# A nanobody against NAD(P)H-hydrate epimerase from Rhodobacterales

Target sequence: MRSLERAAIASGRISGLDLMERAGTGVVEAIGEAWPDFRTPADVPRHAVVLCGPGNNGGDGFVVARLLRRRGWKVTLYLYGDPERLPPDARTNHDRWRRIGTLSALPAAPDFSTADLVVDALFGLGLTRPLTGFGPIFSALATAGRPVLAIDLPSGRDADALPDSVGWPSAPCSLAVTFHREKPLHARLRAEGIGVIVKPIGL

Starting nanobody (VHH, 117 residues): QLQLVESGGGLVQAGGSMRLSCAASGFTSNGTVGWHRQAPGKQRELVAKIINRPTFYDDSVKGRFTISRDNTKNTVYLQMNSLKVEDTAVYYCAAQVYENYGMKSYWGQGTQVTVSS

Structure prediction before any mutation:
Amino acid sequence: MRSLERAAIASGRISGLDLMERAGTGVVEAIGEAWPDFRTPADVPRHAVVLCGPGNNGGDGFVVARLLRRRGWKVTLYLYGDPERLPPDARTNHDRWRRIGTLSALPAAPDFSTADLVVDALFGLGLTRPLTGFGPIFSALATAGRPVLAIDLPSGRDADALPDSVGWPSAPCSLAVTFHREKPLHARLRAEGIGVIVKPIGL
Amino acid sequence: QLQLVESGGGLVQAGGSMRLSCAASGFTSNGTVGWHRQAPGKQRELVAKIINRPTFYDDSVKGRFTISRDNTKNTVYLQMNSLKVEDTAVYYCAAQVYENYGMKSYWGQGTQVTVSS
């Protein structure tokens, strides 16, 4: 996936920022497809909690947050990591979010009790070792019992489904939204009864 | 122990209706319950899932199938209307529960639904 994205960008056919916008747009589309009730007007704004990580998966999360806010959602956004270390495209979308919403550091025990949807944009492709220290956050998320959409992969899962990754702490997941084509883990997620939606991004 | 028992399957003519039931004993968490199906020669696929609110449906069944939950009976239902021959499959009730920092899936035994033309 990263090699294909790099080749498309190097060719000049599409920018990395354009790909991130398409990815976030695809996620918002998938939300309406998977949960049609969210398309129906509500007496109070629906509430999304978006968990952004320090890489480009978090960048996709910033796009989703902005697009949901424009659709009338209340959005609470947490960032794990240093905003000064965000990759360029993620930094641009972080800045775009900051014009219309607040950013908070990811607390040790986030409150998910009012969330209608949680967007897991912490970590996606490229994870090579367990997310130590995230177990309590993932347990709090599971205890709240809210729908969880993973951008690309549930955070903490290995994209290649390596044998040593079995049992790594990972986020609960109702639906994974991935891009261009499925990764090996997505077949495993389907076998586990987790929904998977693949969105095109023009590659 | 979490146990899922499906019932209500059988033979029905195309255009007919059928209601599947999934009795869930020992299920007390905020996990999710859904219905999956596996047609001959095909991969198991998610049909419908209920997660507090809102509900998910596969595109092939939207407008024809309805998932619902009766918390007093700890039972999840799948109402299937306007059935088509391509709906023929083994239907499984499944629950996903978060345990030991990961999602665990629990599956029923499956119930056969056969739609005749």
């Amino acid at each position: 996936m990263r090699s294909l994205e790099r080749a498309a960008i190097a060719s000049g056919r599409i920018s990395g920022l354009d790909l991130m916008e398409r990815a976030g747009t695809g996620v918002v589309e998938a939300i309406g497809e998977a949960w049609p009730d969210f398309r129906t007007p509500a007496d109070v704004p629906r509430h999304a909690v978006v968990l952004c990580g320090p890489g480009n998966n978090g960048g996709d999360g910033f796009v989703v947050a902005r697009l949901l806010r424009r659709r009338g959602w209340k959005v609470t956004l947490y960032l794990y990591g240093d905003p000064e270390r965000l990759p360029p495209d993620a930094r641009t979308n972080h800045d775009r979010w900051r014009r219309i919403g607040t950013l908070s550091a990811l607390p040790a025990a986030p409150d998910f009790s009012t969330a209608d949807l949680v967007v897991d944009a912490l970590f996606g492709l490229g994870l090579t070792r367990p997310l130590t220290g995230f177990g309590p956050i993932f347990s709090a998320l599971a205890t709240a019992g809210r729908p969880v959409l993973a951008i690309d992969l549930p955070s903490g899962r290995d994209a290649d489904a390596l044998p040593d990754s079995v049992g790594w702490p990972s986020a609960p997941c109702s639906l994974a939204v991935t891009f261009h084509r499925e990764k090996p883990l997505h077949a495993r997620l389907r076998a586990e009864g987790i929904g998977v939606i693949v969105k095109p991004i023009g590659l | 122990q979490l146990q899922l028992v499906e019932s209500g399957g059988g033979l029905v003519q195309a255009g007919g209706s059928m209601r599947l039931s999934c009795a869930a004993s020992g299920f007390t968490s905020n996990g999710t319950v859904g219905w999956h199906r596996q047609a001959p020669g095909k991969q198991r696929e998610l049909v419908a899932k209920i997660i507090n609110r809102p509900t998910f449906y596969d595109d092939s069944v939207k407008g024809r199938f309805t998932i619902s939950r009766d918390n007093t009976k700890n039972t999840v239902y799948l109402q299937m209307n306007s059935l088509k021959v391509e709906d023929t499959a083994v239907y499984y009730c499944a629950a996903q529960v978060y345990e030991n920092y990961g999602m665990k899936s629990y599956w029923g035994q499956g119930t056969q639904v056969t739609v005749s033309s």

The site on the epimerase comprised a patch at E33 to F38, a stretch from G135 to P147, a run from V166 to L175, and the end of a helix at E192 and G193. The binder's CDR2 lay against target A34, W35 and P147, while its CDR3 spanned F138, P172 and E192. All structures and binding effects here were predicted; nothing was made or measured. Each step began from the working design, meaning the best one up to that point.

## The CDR2 and CDR3 contacts

Step 1 replaced F with M at position 56 in CDR2, where the ring had rested on target A34. The replacement made for a better predicted binder and entered the working design. M56 kept A34 and also reached target W35, S174 and L175, probably because a flexible hydrophobic chain could settle where a rigid ring could not.

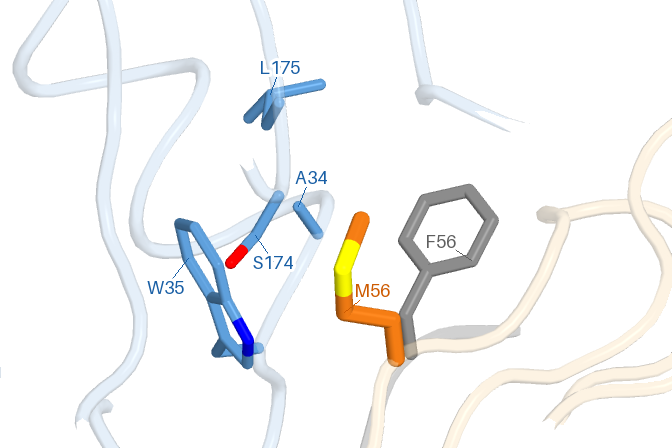
F to M at position 56, with the old side chain in gray, the new one in orange, and target A34, W35, S174 and L175 in blue. Only one of the repeated predictions is pictured each time, with dashes for its possible hydrogen bonds; the text follows the consensus of the predictions, so the two can differ.

Step 2 combined Q to D at position 96 with Y to V at position 98, both in CDR3. Q96 had hydrogen-bonded to the backbone of target E192 and touched G193. Y98 had covered target F138, S139, A142 and P172 and bonded to the S170 backbone. The variant was expected to bind far more weakly than the working design. It could not be placed reliably on the target, and neither replacement could be singled out, although valine plausibly left much of the tyrosine's patch bare.

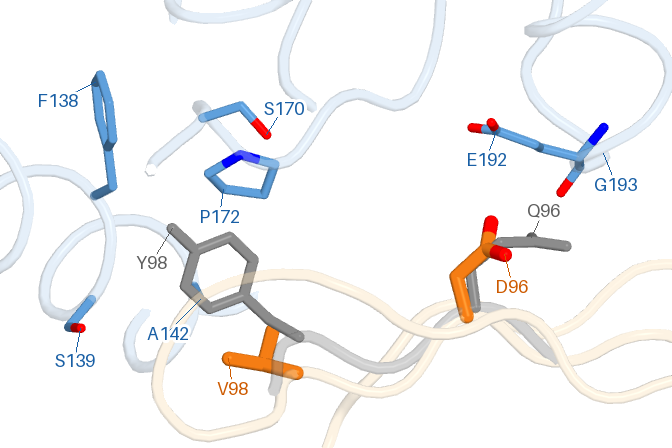
Y to V at position 98 and Q to D at position 96, laid onto the earlier pose, with target F138, A142, S170, P172, E192 and G193.

Step 3 paired N to L at position 52 with M to Q at position 56. In CDR2, N52 had only grazed target A144 and G145, whereas M56 lay against A34, W35, S174 and L175. Predicted target engagement fell sharply, and no dependable binding geometry emerged. A polar amide may have suited the largely hydrophobic patch poorly, but the leucine could also have been responsible.

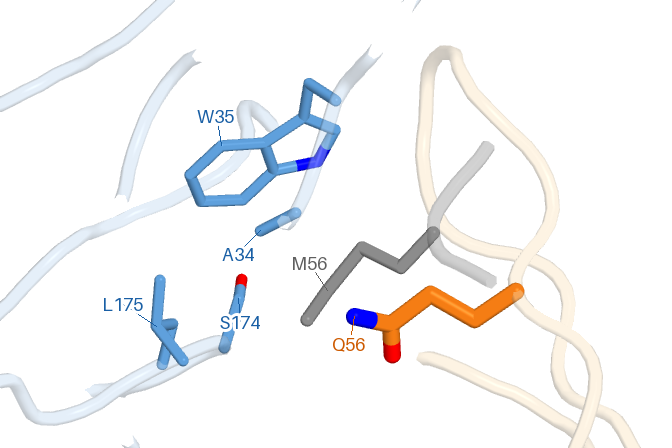
M to Q at position 56, beside target A34, W35, S174 and L175.

Step 4 introduced Q to K at position 96 and Y to S at position 101. Q96 had met target E192 and G193, while Y101, further along CDR3, touched G135 and P169 and shared a backbone hydrogen bond with S170. With this pair, the binder was predicted to bind much less avidly. The modelled complex was too uncertain to show new contacts or a cause.

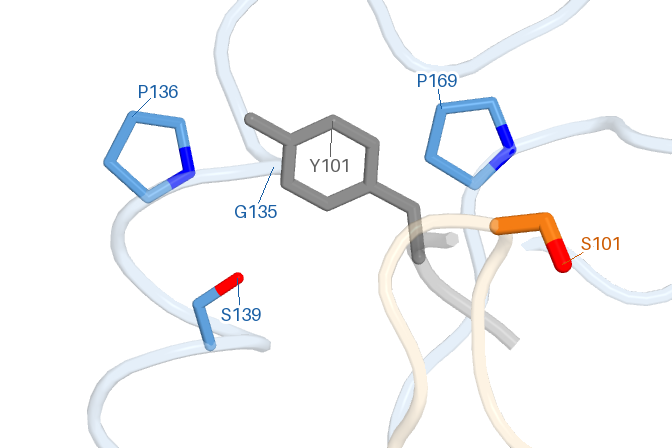
Y to S at position 101, superimposed on the earlier pose, with target G135, P136, S139 and P169.

Step 5 changed Y to R at position 57, a CDR2 residue that had just brushed target E33 and A34. This made for an essentially unchanged binder in the prediction, and Y57 stayed. R57 formed a salt bridge with target D37 and a backbone hydrogen bond with A34, while binder K62 lost contact with target P36. The new charge pair may have done little more than repay the cost of shedding water.

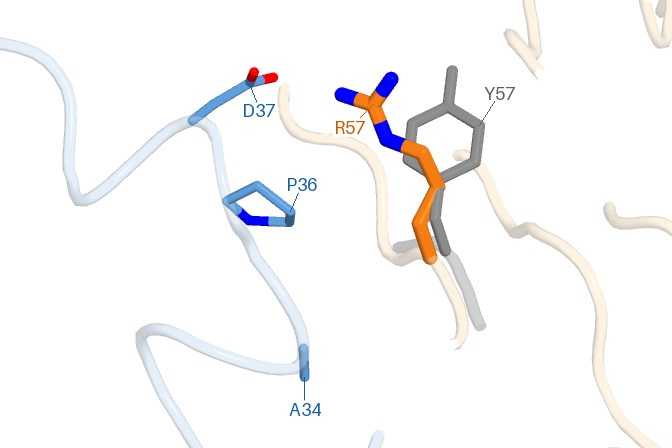
Y to R at position 57, near target A34, P36 and D37.

Step 6 tried Y to Q at position 101, removing the ring that lay on target G135 and P169. The variant was expected to bind about as tightly as the working design and was not adopted. Q101 retained P169 and the backbone bond to target S170, which suggested that the ring itself was dispensable.

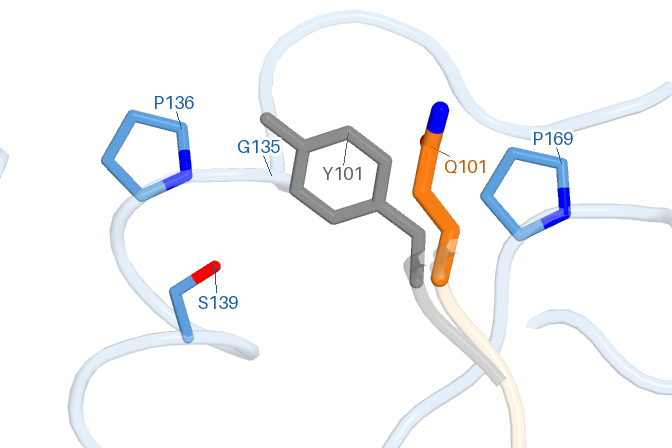
Y to Q at position 101, with target G135, P136, S139 and P169.

Step 7 combined M to F at position 56 with S to N at position 105. M56 had occupied the patch around target W35, and S105 in CDR3 had sat against E192, bonded to its backbone. Computed engagement was greatly reduced, with no trustworthy placement of the binder. F56 alone had carried a smaller penalty in the starting design, so N105 probably contributed, by itself or through the combination.

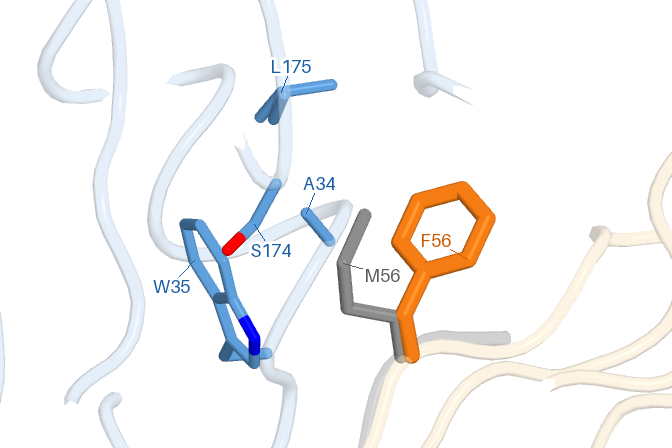
M to F at position 56, facing target A34, W35, S174 and L175.

## Around target P147 and the loop at S170

Step 8 brought I to L at position 51 in CDR2 and G to Q at position 102 in CDR3. I51 had leaned on target P147, and G102 had scarcely reached S170. With both replacements, the binder was predicted to bind more avidly, and both joined the working design. L51 now touched target G145, while Q102 lay against G167 and hydrogen-bonded to the W168 backbone. Binder R53 lost a salt bridge to target D116 but also moved clear of the like-charged R146. The added grip on the loop was a plausible cause, though neither replacement was tried alone.

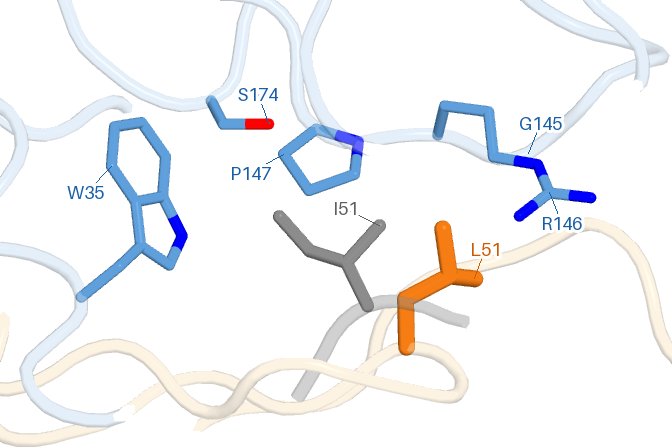
I to L at position 51, among target W35, G145, R146, P147 and S174.

Step 9 changed Y to I at position 98, where tyrosine had covered target F138, S139, A142 and P172 and bonded to the S170 backbone. This made for a far worse predicted binder, whose position on the target was left unresolved. As with valine in step 2, a short branched chain probably could not stand in for the broad ring and its hydroxyl.

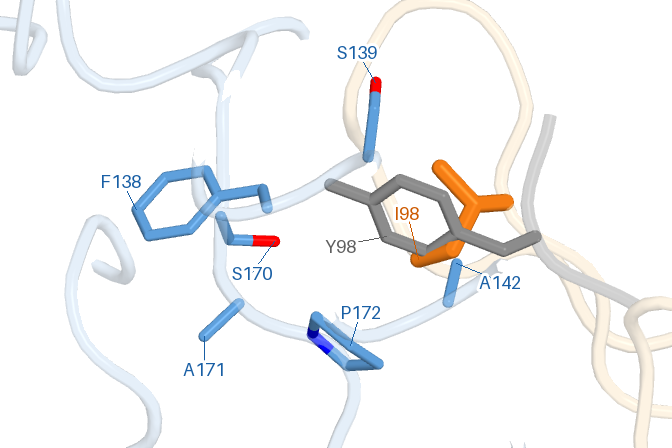
Y to I at position 98, with target F138, S139, A142, S170, A171 and P172.

Step 10 changed P to Y at position 54 in CDR2, where proline had touched target W35, D37, F38 and P147. The variant was expected to bind far more tightly and became the working design. Y54 lay against target F38, D116 and P147 and hydrogen-bonded to D116 and R146. Binder R53 regained its salt bridge with target D116, along with its closeness to R146. The larger ring likely filled space that proline had left open.

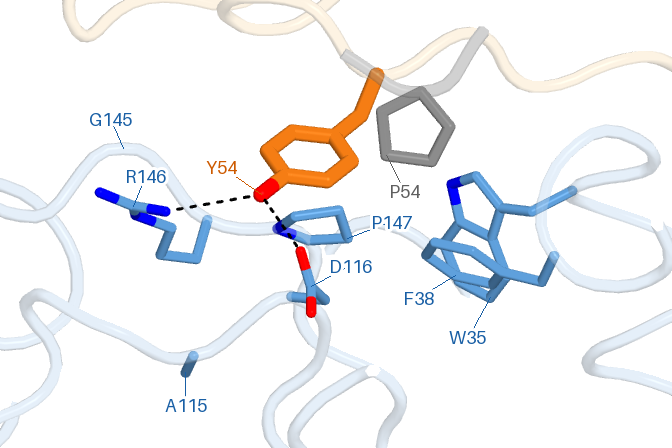
P to Y at position 54, among target W35, F38, D116, R146 and P147.

## Around target G193, W35 and F38

Step 11 tried Q to T at position 96, where glutamine by now bonded to the backbones of both target E192 and G193. Modelled engagement was comparable to that of the working design, which kept Q96. T96 made only glancing contact with E192, so those hydrogen bonds apparently added little net benefit.

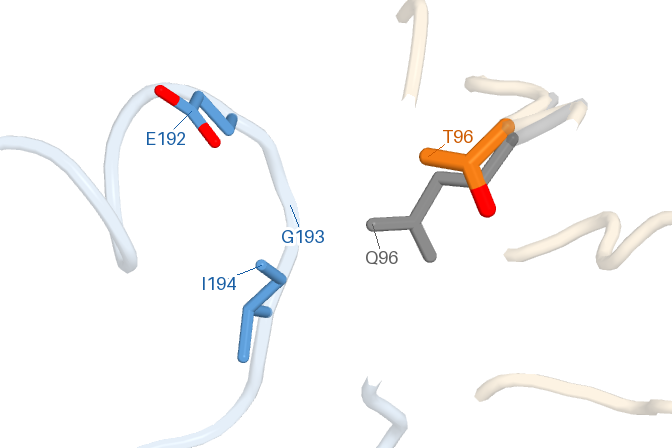
Q to T at position 96, beside target E192, G193 and I194.

Step 12 made a single replacement, M to F at position 56, where methionine contacted target A34, W35, S174 and L175. With phenylalanine, the binder was predicted to bind less avidly. The ring kept only A34 and L175. Nearby, binder Y54 lost its hold on target D116, and binder Y57 lost a backbone bond to A34, suggesting that the ring disturbed the seating of CDR2.

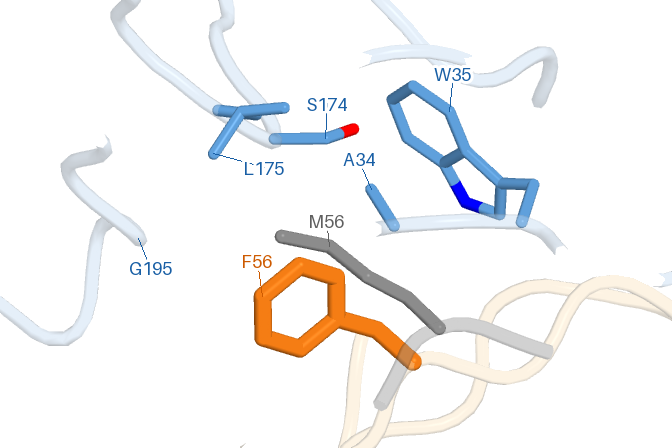
M to F at position 56, with target A34, W35, S174, L175 and G195.

Step 13 changed M to A at position 56, shortening the chain that touched those same four target residues. This made for a worse binder in the prediction. A56 hardly reached target A34 and W35, and binder Y57 lost its contacts with A34 and P36. A methyl group was probably too small to fill the space.

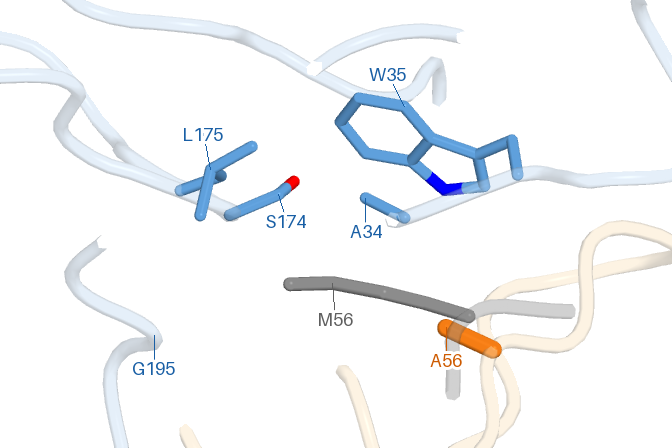
M to A at position 56, with target A34, W35, S174, L175 and G195.

Step 14 tried K to Q at position 49 in CDR2, where lysine had bonded to the backbones of target S174 and G193. The variant was expected to bind about as tightly as before, and K49 was retained. Q49 only skimmed those residues, and binder M56 lost contact with target L175. As at position 96, the backbone bonds seemed to be expendable.

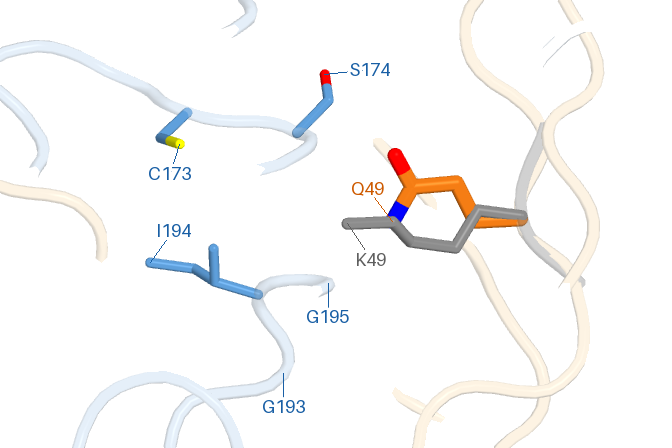
K to Q at position 49, near target C173, S174, G193, I194 and G195.

Step 15 changed Y to F at position 54, taking the hydroxyl from a residue that lay on target F38 and P147 and bonded to D116 and R146. Predicted engagement was comparable, so Y54 remained. F54 pressed against all four residues without the hydrogen bonds, which pointed to the ring as the main source of the gain in step 10.

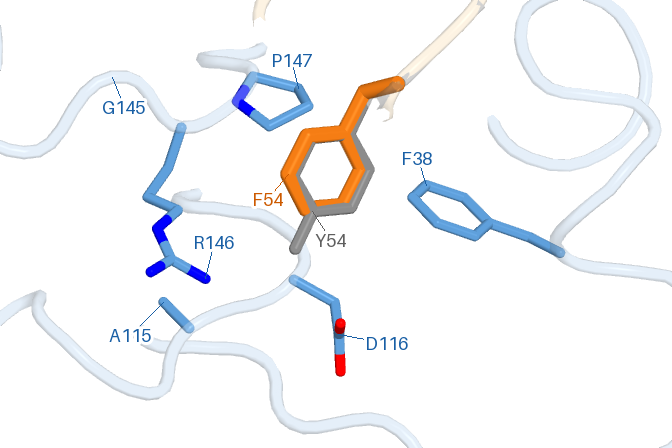
Y to F at position 54, among target F38, A115, D116, G145, R146 and P147.

Step 16 changed Q to F at position 96, in place of the amide bonded to target E192 and G193. With this replacement, the binder was expected to bind less avidly. F96 touched both residues, but binder H36 in the framework lost contact with G193, and Y54 lost some contact with target D116 and R146. Since threonine had been tolerated, bulk was a likelier cause than the missing hydrogen bonds.

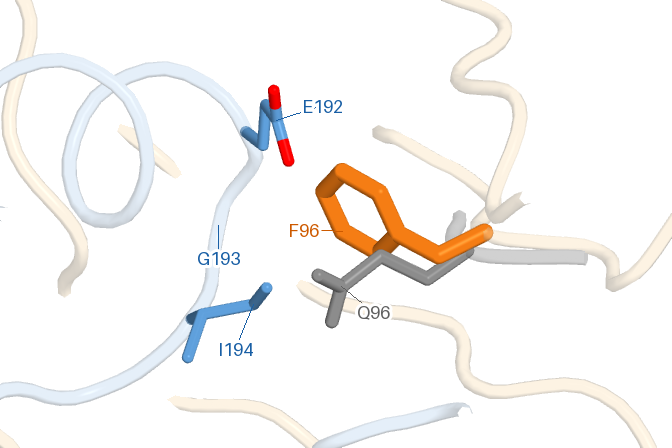
Q to F at position 96, beside target E192, G193 and I194.

Step 17 tried S to R at position 105, where serine had touched target E192 and bonded to its backbone. The result was a poorer predicted binder. R105 kept those contacts and added a bond to the target A191 backbone, but binder H36, Y54 and M56 lost packing against target G193, D116 and A34, respectively. The long chain may have nudged the whole binder.

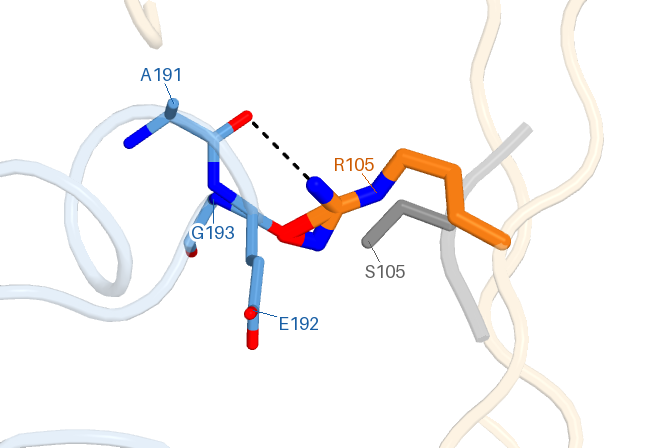
S to R at position 105, with target A191, E192 and G193.

Step 18 changed M to L at position 56, again at the contact with target A34, W35, S174 and L175. The variant was expected to bind about as tightly as the working design, which kept M56. L56 held all but L175, consistent with a preference for a medium-sized, nonaromatic hydrophobic chain.

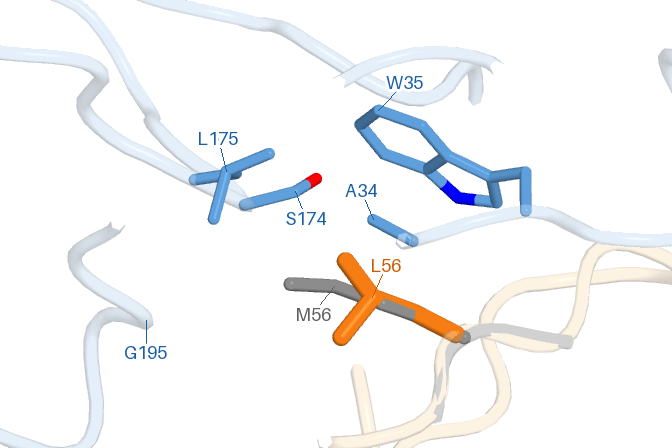
M to L at position 56, with target A34, W35, S174, L175 and G195.

## The whole interface

The best design was the one reached in step 10, and it was predicted to bind far better than the start, with a confidently modelled interface. It carried I to L at position 51, P to Y at position 54, F to M at position 56 and G to Q at position 102.

Final sequence: QLQLVESGGGLVQAGGSMRLSCAASGFTSNGTVGWHRQAPGKQRELVAKILNRYTMYDDSVKGRFTISRDNTKNTVYLQMNSLKVEDTAVYYCAAQVYENYQMKSYWGQGTQVTVSS

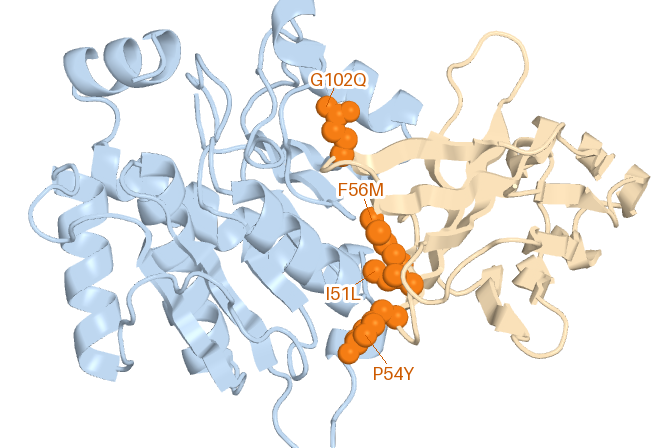
The final complex, with the target in pale blue, the binder in pale orange and the side chains that differ from the start as orange spheres.

The predictions favored well-fitted packing at three binder positions. Position 54 called for an aromatic ring, Y or F, against target F38 and P147. Position 56 called for M or L against target A34 and W35, and position 98 for the original tyrosine across target F138, A142 and P172. Binder L51 and Q102 were favored as a pair.

Individual polar contacts counted for less: binder Q49, T96 and Q101 were each tolerated, and a salt bridge from position 57 brought no clear gain. The predictions argued against F or A at position 56, a short branched chain at position 98, and large residues facing target E192 and G193, namely F at position 96 and R at position 105.